# A nanobody against the helical face of a response regulator

The nanobody covered a surface formed mainly by two helices and a loop of a response regulator from Achromobacter aestuarii. Leucine, isoleucine and methionine side chains made a nonpolar patch there, bordered by a tryptophan, acidic residues and lysines. All structures and shifts in binding described here were computed, not measured.

Target sequence: MSQITPTKTITVLAVEDEDAVRELLAEFLQELGHASIQAASGEEAITHLGDKAGVDLLVTDVRMPGMSGLDIAWLARKKRPDLPIVFVTGYAPELNDTGLAQEPFTAVLTKPFTLDRLRGAVEKALGSNRA

Starting nanobody: QVQLQESGGGLVQPGGSLRLSCAASGSVSDFDYMGWYRQAPGKQRELVAAINDFAPPKYADSVKGRFTISRDNAKNTVYLQMNSLKPEDTAVYYCTALDFDPFVFYWGQGTQVTVSS

Predicted complex (target, then binder):
């Protein structure tokens, strides 16, 4: 593991129902120097967003069976209005209808994506490119 | 403590209808998310329908057009109208409500729906 002291390791909640994409997200986040908590469903994911959770960034697929990424994001932002969120999507016009994609600390990452694209989305959501 | 009380399950013939009700009681805030999940024997629990404050109701593809979720905002009660029932709809149906703080799902005990000749 890297021992670079100035690197800020954050904890990312990565939510994706498709195993291969979830594993890729975890690998990419590790390459970026971040820890991840992986959830295969929105119902699993929401349990990590309570008061005591150390989640610094939510990365979530928009369309999933059951509780969607939009549901998770809306609920998370009610409790933590500035929680950084990256929405991962193939085609999700409903994301635009909610206004969530236009909020501060929010990025949209289209599938398929590269490590560089994920890095850019994470930086945007955390506010690094805007500061 | 929140308690969810389901009613309306039972035995029905294919093509029939049932209406499920779920009332939440106890000392809790208004719920922002309420819904119905189901579990058939040997299968994983799946979302059937959900209702919230920010988007139109959501339905599983397998029930869309046949099932309707609704809510009585004054009573913290959610309903599931199930029409054109199929044997594949046979399952235990669970009501759920999400308490916003501290993000806890409450689950009912379940009500059996059986669709059979």
């Amino acid at each position: 593991m890297s021992q670079i002291t100035p690197t800020k390791t954050i904890t990312v909640l990565a939510v994706e129902d498709e195993d291969a994409v979830r594993e890729l997200l975890a690998e990419f986040l590790q390459e970026l120097g971040h820890a991840s908590i992986q959830a295969a469903s929105g119902e699993e994911a929401i349990t990590h967003l309570g008061d005591k959770a150390g989640v610094d960034l939510l990365v979530t697929d928009v369309r999933m069976p059951g509780m969607s990424g939009l549901d998770i994001a809306w609920l998370a932002r009610k409790k933590r209005p500035d929680l950084p969120i990256v929405f991962v999507t193939g085609y999700a016009p409903e994301l635009n209808d909610t206004g969530l994609a236009q909020e501060p600390f929010t990025a949209v990452l289209t599938k398929p994506f590269t490590l560089d694209r994920l890095r850019g989305a994470v930086e945007k959501a955390l506010g690094s490119n805007r500061a | 403590q929140v308690q969810l009380q389901e009613s309306g399950g039972g035995l029905v013939q294919p093509g029939g209808s049932l209406r499920l009700s779920c009332a939440a009681s106890g000392s809790v805030s208004d719920f922002d998310y309420m819904g119905w999940y189901r579990q058939a024997p040997g299968k994983q629990r799946e979302l059937v329908a959900a209702i919230n404050d920010f988007a139109p109701p959501k339905y599983a593809d397998s029930v869309k057009g046949r099932f309707t979720i609704s809510r009585d905002n004054a009573k913290n009660t959610v309903y599931l109208q199930m029409n054109s029932l199929k044997p594949e709809d046979t399952a235990v149906y669970y009501c759920t409500a999400l308490d916003f703080d501290p993000f806890v799902f409450y689950w009912g005990q379940g009500t059996q729906v059986t669709v059979s000749s």

Residues are numbered sequentially along each chain, not by an antibody scheme. In the starting model, the binder's CDR3 lay across target Ile46, Leu49, Met67 and Leu75 and reached Lys78 and Lys79. CDR1 and CDR2 gathered around target Asp71 and Trp74, while the binder's framework met target Glu43 and Gly66. Each mutant was made from the best design so far and compared with it.

## The aromatic side chains of the CDRs

Phe103His, in the binder's CDR3, gave a predicted loss of binding and was dropped. The phenylalanine had rested against target Ile46, Leu49, Leu75 and Lys79, whereas the mutant could not be placed reliably on the target. Histidine keeps a flat ring but is much more polar, which probably suited these largely nonpolar neighbours poorly.

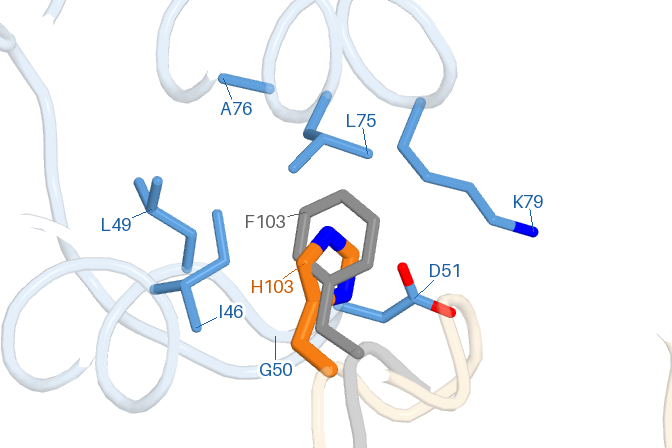
Phe103His near target Ile46, Leu49, Leu75 and Lys79, with the old side chain in gray, the new one in orange and target residues in blue. These views use one predicted model apiece and draw its polar contacts as dashes; the text follows the consensus of the predictions, so the two can differ.

A large predicted loss followed Tyr33Glu/Phe54Glu/Phe100Tyr, which altered all three CDRs and was discarded. Binder Tyr33 had contacted target Met67 and Asp71, Phe54 had met target Leu70, Asp71 and Trp74, and Phe100 had leaned on target Lys78 and Lys79. No dependable model of the new complex emerged. Putting two carboxylates near the target's acidic Asp71 was a plausible cause, although the effects of the three changes could not be separated.

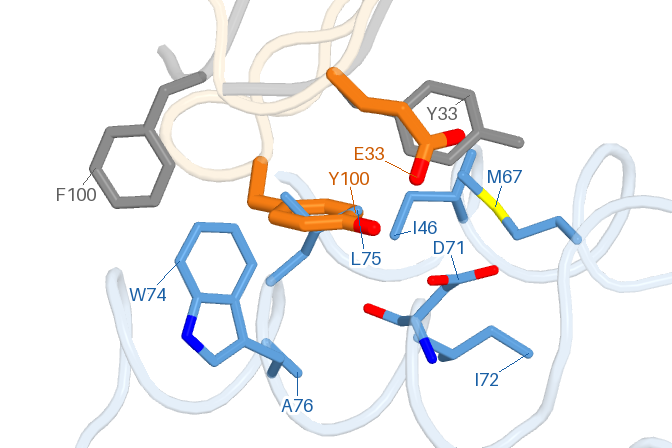
Phe100Tyr and Tyr33Glu, with the mutant laid onto the earlier design's pose, near target Met67, Asp71, Trp74 and Leu75.

Phe105Lys, in CDR3, also brought a large predicted loss and was set aside. The ring had covered target Glu43, Ile46 and Met67, and with lysine the binder's position became uncertain. Lysine could in principle pair with the glutamate, but the cost of holding a charge beside isoleucine and methionine may have outweighed that attraction.

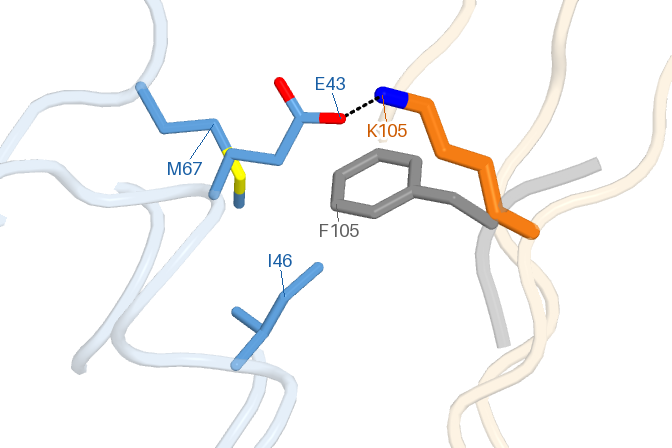
Phe105Lys beside target Glu43, Ile46 and Met67.

For Tyr33Val, in CDR1, the predicted loss was large, so tyrosine stayed. Its ring had lain against target Met67 and Asp71, and the mutant had no convincing bound arrangement. Valine is nonpolar but short, which suggested that this position needed the reach or breadth of an aromatic ring.

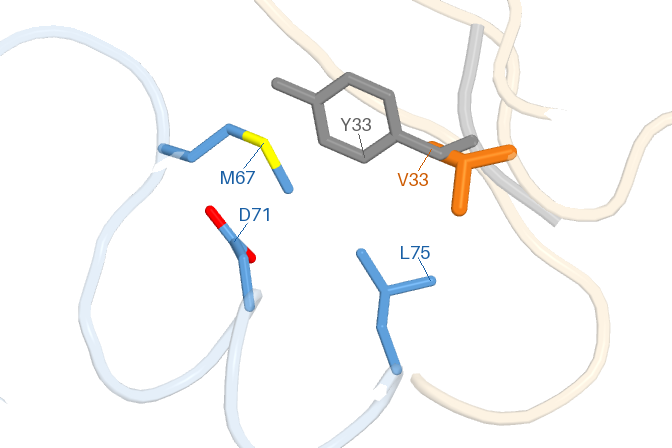
Tyr33Val with target Met67, Asp71 and Leu75.

The CDR2 change Phe54Ser produced a predicted loss and was not kept. Phenylalanine had touched target Leu70, Asp71 and Trp74, while serine retained only Trp74, to which it also formed a hydrogen bond. Elsewhere, a close approach of like charges between binder Asp101 and target Asp51 disappeared. Neither that relief nor the new bond seemed to repay the surface that the ring had buried.

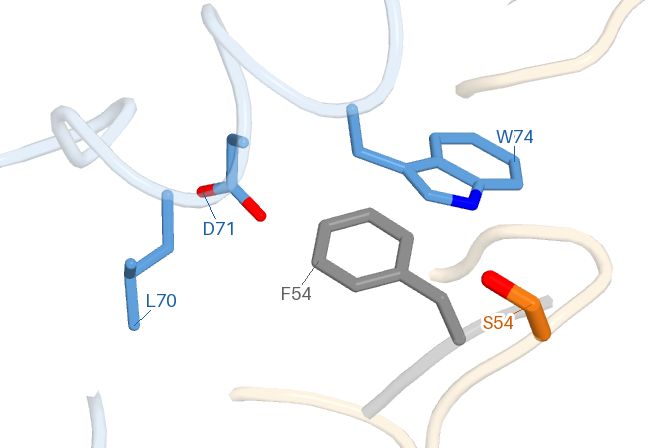
Phe54Ser next to target Leu70, Asp71 and Trp74.

Phe103Leu left predicted binding about the same, and the starting nanobody remained the best design so far. In CDR3, leucine held on to target Ile46 and Leu49 but gave up Leu75 and Lys79. Set beside the histidine result, this implied that nonpolar character mattered more here than a ring as such.

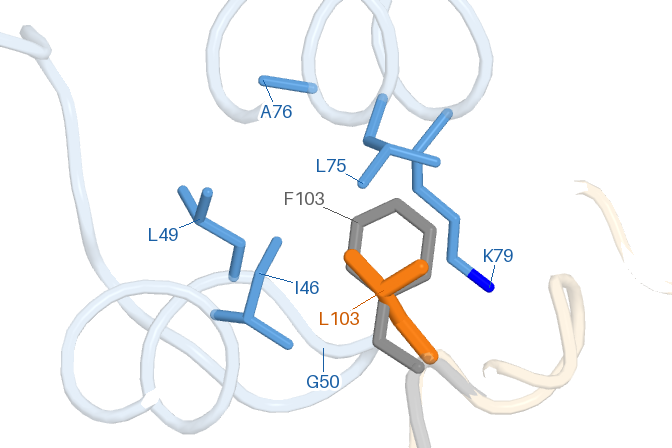
Phe103Leu among target Ile46, Leu49, Leu75 and Lys79.

## Along the target helix from Asp71 to Lys79

Lys58His, in CDR2, made no appreciable difference to predicted binding and was not adopted. Lysine had donated a hydrogen bond to the backbone of target Gly66, whereas histidine only grazed Gly66 and Asp71. That bond was probably worth little, as is common where water can satisfy the same groups.

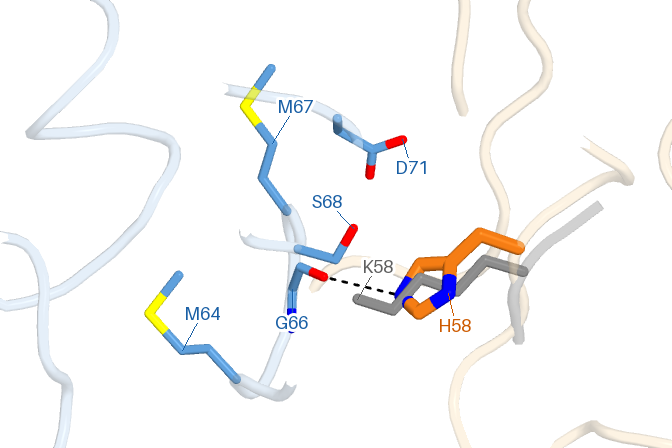
Lys58His near target Gly66, Met67, Ser68 and Asp71.

Phe100Leu, in CDR3, gave a predicted gain and became the best design so far. Leucine preserved the contacts with target Lys78 and Lys79 and added one with Leu75. Lysine has a long hydrocarbon stem beneath its charged tip, and the branched leucine may have fitted between those stems and the nonpolar patch better than a flat ring did.

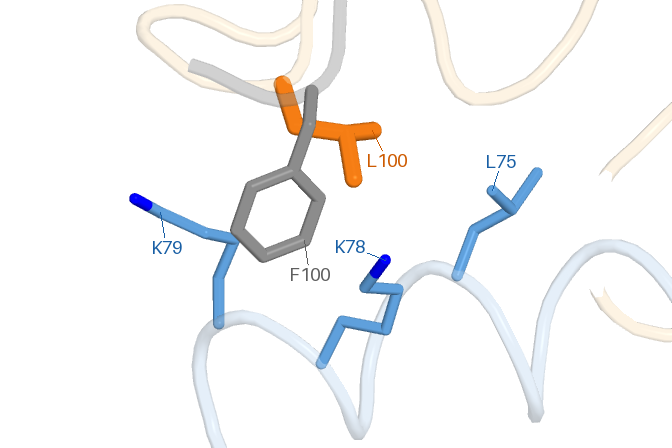
Phe100Leu against target Leu75, Lys78 and Lys79.

With Asn52Tyr, in CDR2, predicted binding held level, and asparagine was retained. Binder Asn52 had hydrogen-bonded to target Asp71 in the starting model, but scarcely reached it in the best design so far. Tyrosine lay against that aspartate and made a hydrogen bond to it. The cost of stripping water from the carboxylate may have cancelled the benefit.

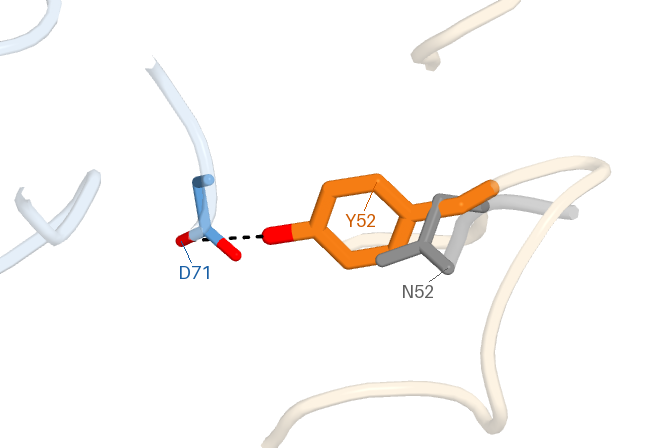
Asn52Tyr facing target Asp71.

A predicted gain came from Leu98Val, in CDR3, which was carried forward with Leu100. Both leucine and valine contacted target Ile46 and Leu75, so the local contacts did not explain the result. Elsewhere, binder Trp107 came to rest on target Glu43, hinting that the shorter side chain let nearby residues settle differently.

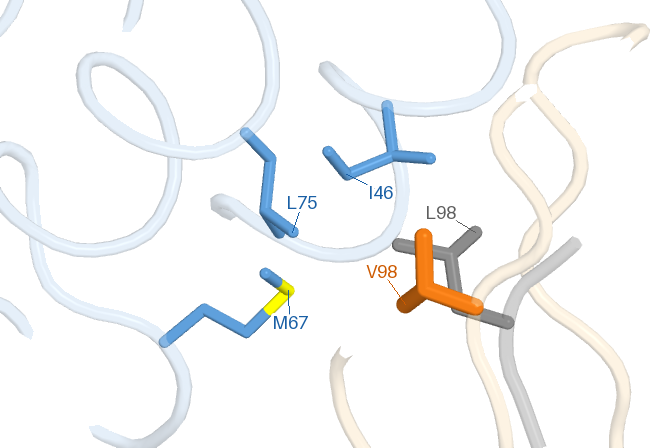
Leu98Val with target Ile46, Met67 and Leu75.

## The patch beside target Glu43

Phe105Val yielded neither a predicted gain nor a loss and was not taken up. The CDR3 valine kept target Glu43 and Ile46 but lost Met67, which binder Val98 now touched instead. A smaller nonpolar residue appeared sufficient, perhaps because its neighbour took over the methionine.

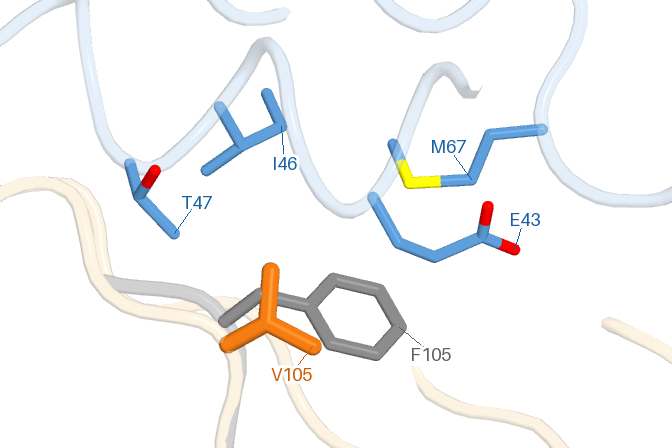
Phe105Val near target Glu43, Ile46, Thr47 and Met67.

At the same position, Phe105Tyr led to a predicted loss, and phenylalanine stayed. Tyrosine met the same target residues, Glu43, Ile46 and Met67, leaving no visible reason in the contacts. Its hydroxyl may have been partly buried without a partner. A dislike of polar groups here would also fit the loss with lysine and the tolerance of valine.

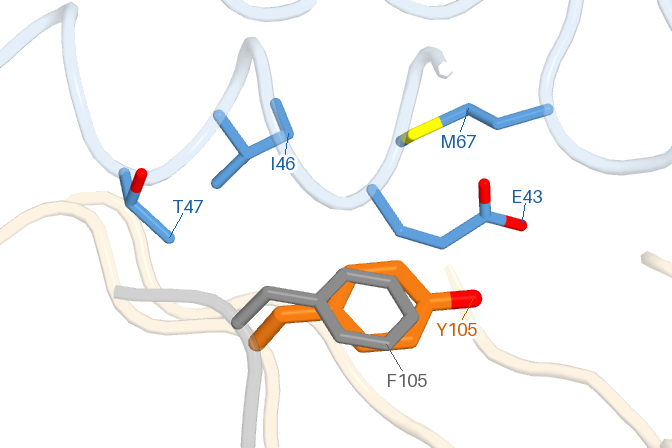
Phe105Tyr beside target Glu43, Ile46, Thr47 and Met67.

## The periphery and the charged rim

Predicted binding was essentially unchanged by Val28Leu, in CDR1, and the change was left out. Neither side chain made lasting contact with the target, so the extra carbon presumably had nothing to act on.

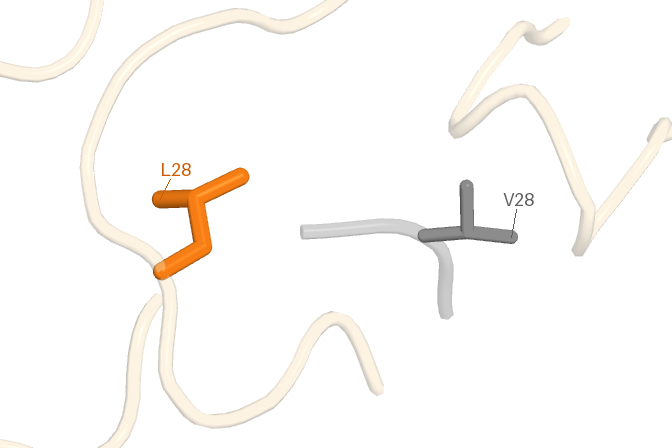
Val28Leu, with the old binder laid onto the new pose and no target residue close enough to be drawn.

Asp53Ile/Leu100Phe/Val104Leu resulted in a large predicted loss and was discarded. In CDR2, Asp53 had rested on target Trp74, while isoleucine merely brushed target Lys78. In CDR3, the restored Phe100 contacted target Leu75 and Lys78 and made a backbone hydrogen bond to Lys79, and binder position 104 stayed at the fringe of target Ile46. Binder Asn52 also regained its hydrogen bond to target Asp71. Undoing the earlier leucine change probably contributed, but the loss could not be assigned to any one position.

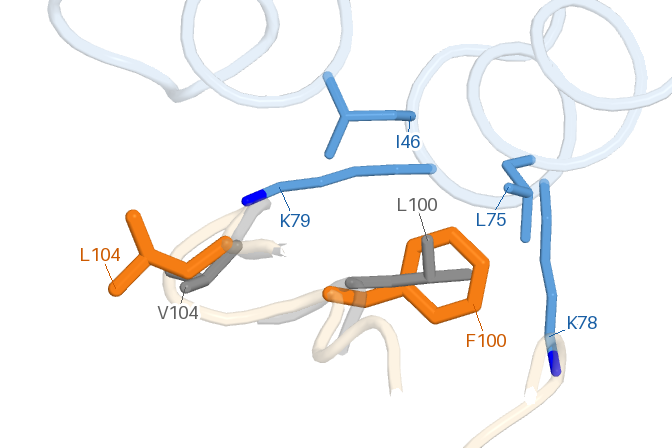
Leu100Phe and Val104Leu with target Ile46, Leu75, Lys78 and Lys79.

Leu100Asn registered a predicted loss, so leucine remained in CDR3. Asparagine lost target Leu75 and made only glancing contact with Lys78 and Lys79, while binder Trp107 came away from target Glu43. Since asparagine and leucine are similar in size, the result pointed to a need for nonpolar surface, even next to charged residues.

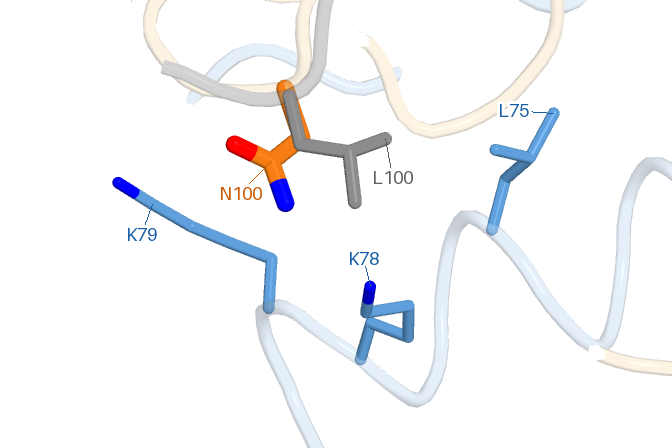
Leu100Asn near target Leu75, Lys78 and Lys79.

Lys58Arg, in CDR2, was neutral in the prediction and was not carried forward. By this stage the binder's lysine formed a salt bridge with target Asp71. Arginine kept it and added a hydrogen bond to the backbone of target Gly66, although binder Trp107 lost contact with target Glu43. As with histidine, altering the polar contacts here seemed to matter little.

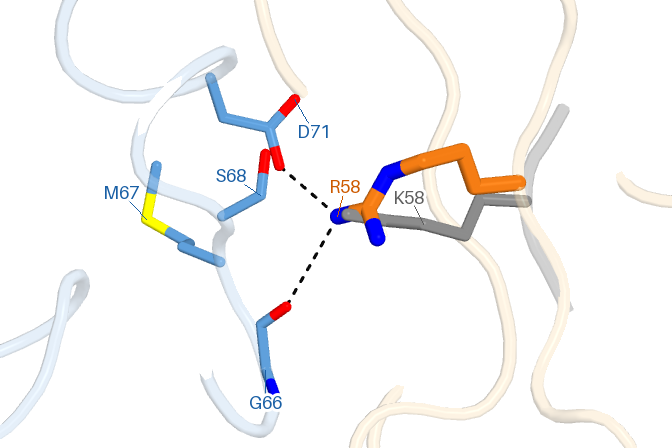
Lys58Arg alongside target Gly66, Met67, Ser68 and Asp71.

No clear predicted gain or loss followed Asp101Asn, in CDR3, and aspartate was kept. It had been only marginally in touch with target Lys79 in the best design so far. Asparagine hydrogen-bonded to that lysine, and binder Leu100 gained a backbone hydrogen bond to it too. The negative charge thus appeared dispensable, with neutral bonds serving about as well.

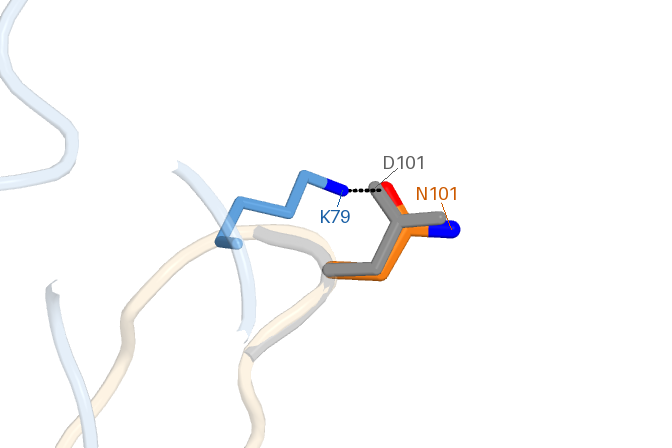
Asp101Asn next to target Lys79.

## Across the nonpolar patch

Tyr33Trp/Pro102Val/Phe103Trp produced a predicted gain and became the best design so far. In CDR1, Trp33 lay on target Met67, Asp71 and Leu75, as tyrosine had by then. In CDR3, Trp103 likewise inherited contacts with target Leu49, Gly50, Ala76 and Lys79, while neither residue at binder position 102 engaged the target steadily. Binder Phe105 lost target Ile46, and binder Trp107 lost target Glu43, so the contacts offered no simple explanation. The larger indole rings may have covered the same partners more fully, or removing proline may have relaxed the loop, but no mutant tested these changes separately.

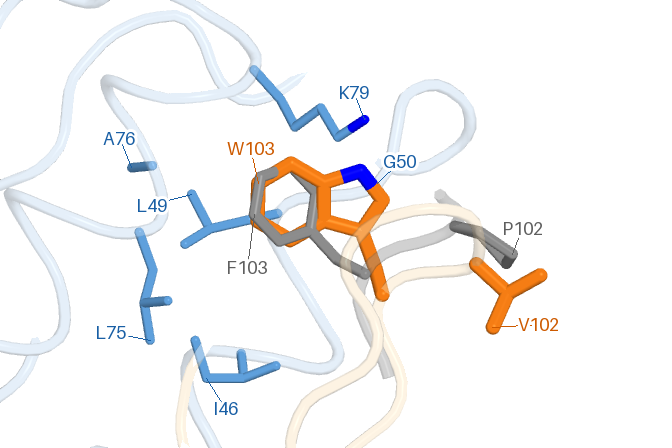
Phe103Trp and Pro102Val near target Leu49, Gly50, Ala76 and Lys79.

## What the target surface favored

The best design overall carried Tyr33Trp/Leu98Val/Phe100Leu/Pro102Val/Phe103Trp. It showed a large predicted gain over the starting nanobody, and its interface was modelled with confidence.

Final nanobody: QVQLQESGGGLVQPGGSLRLSCAASGSVSDFDWMGWYRQAPGKQRELVAAINDFAPPKYADSVKGRFTISRDNAKNTVYLQMNSLKPEDTAVYYCTAVDLDVWVFYWGQGTQVTVSS

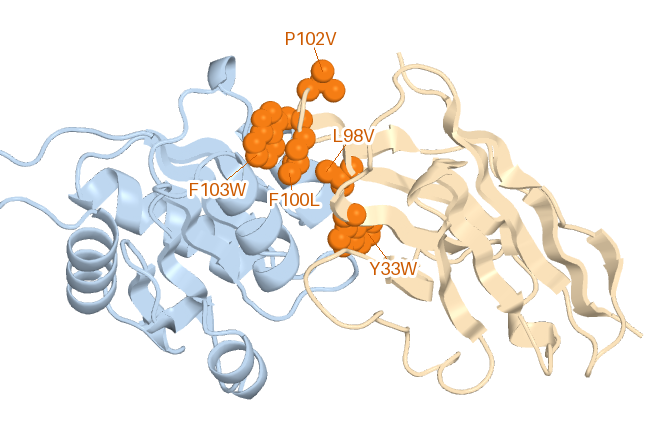
The whole final complex, with the target in pale blue, the binder in pale orange and the side chains that differ from the start as orange spheres.

The predictions favored compact aliphatic side chains over target Leu75: valine at binder position 98 and leucine at 100, the latter also lying along target Lys78 and Lys79. Around these, they favored a large aromatic residue at binder position 33 over target Met67 and Asp71, and phenylalanine at 54 against target Trp74. Binder positions 103 and 105 suited nonpolar side chains, with some freedom in size, since leucine at 103 and valine at 105 each matched phenylalanine. Tryptophan at 33 and 103 was supported only in combination with Val102.

Polar contacts completed the final model. Binder Asp32, Lys58 and Asp101 formed salt bridges with target Lys78, Asp71 and Lys79, respectively. In the binder's framework, Tyr37 hydrogen-bonded to target Glu43 and Leu47 rested on target Gly66, but these two and Asp32 were never varied. New hydrogen bonds from binder positions 52, 58 and 101 brought no predicted gain.

The predictions disfavored trading the rings at binder positions 33 and 54 for small side chains, and placing polar or charged groups at 100, 103 or 105. Despite the charges around its edge, this surface was predicted to reward well-fitted nonpolar contact above added polar bonds.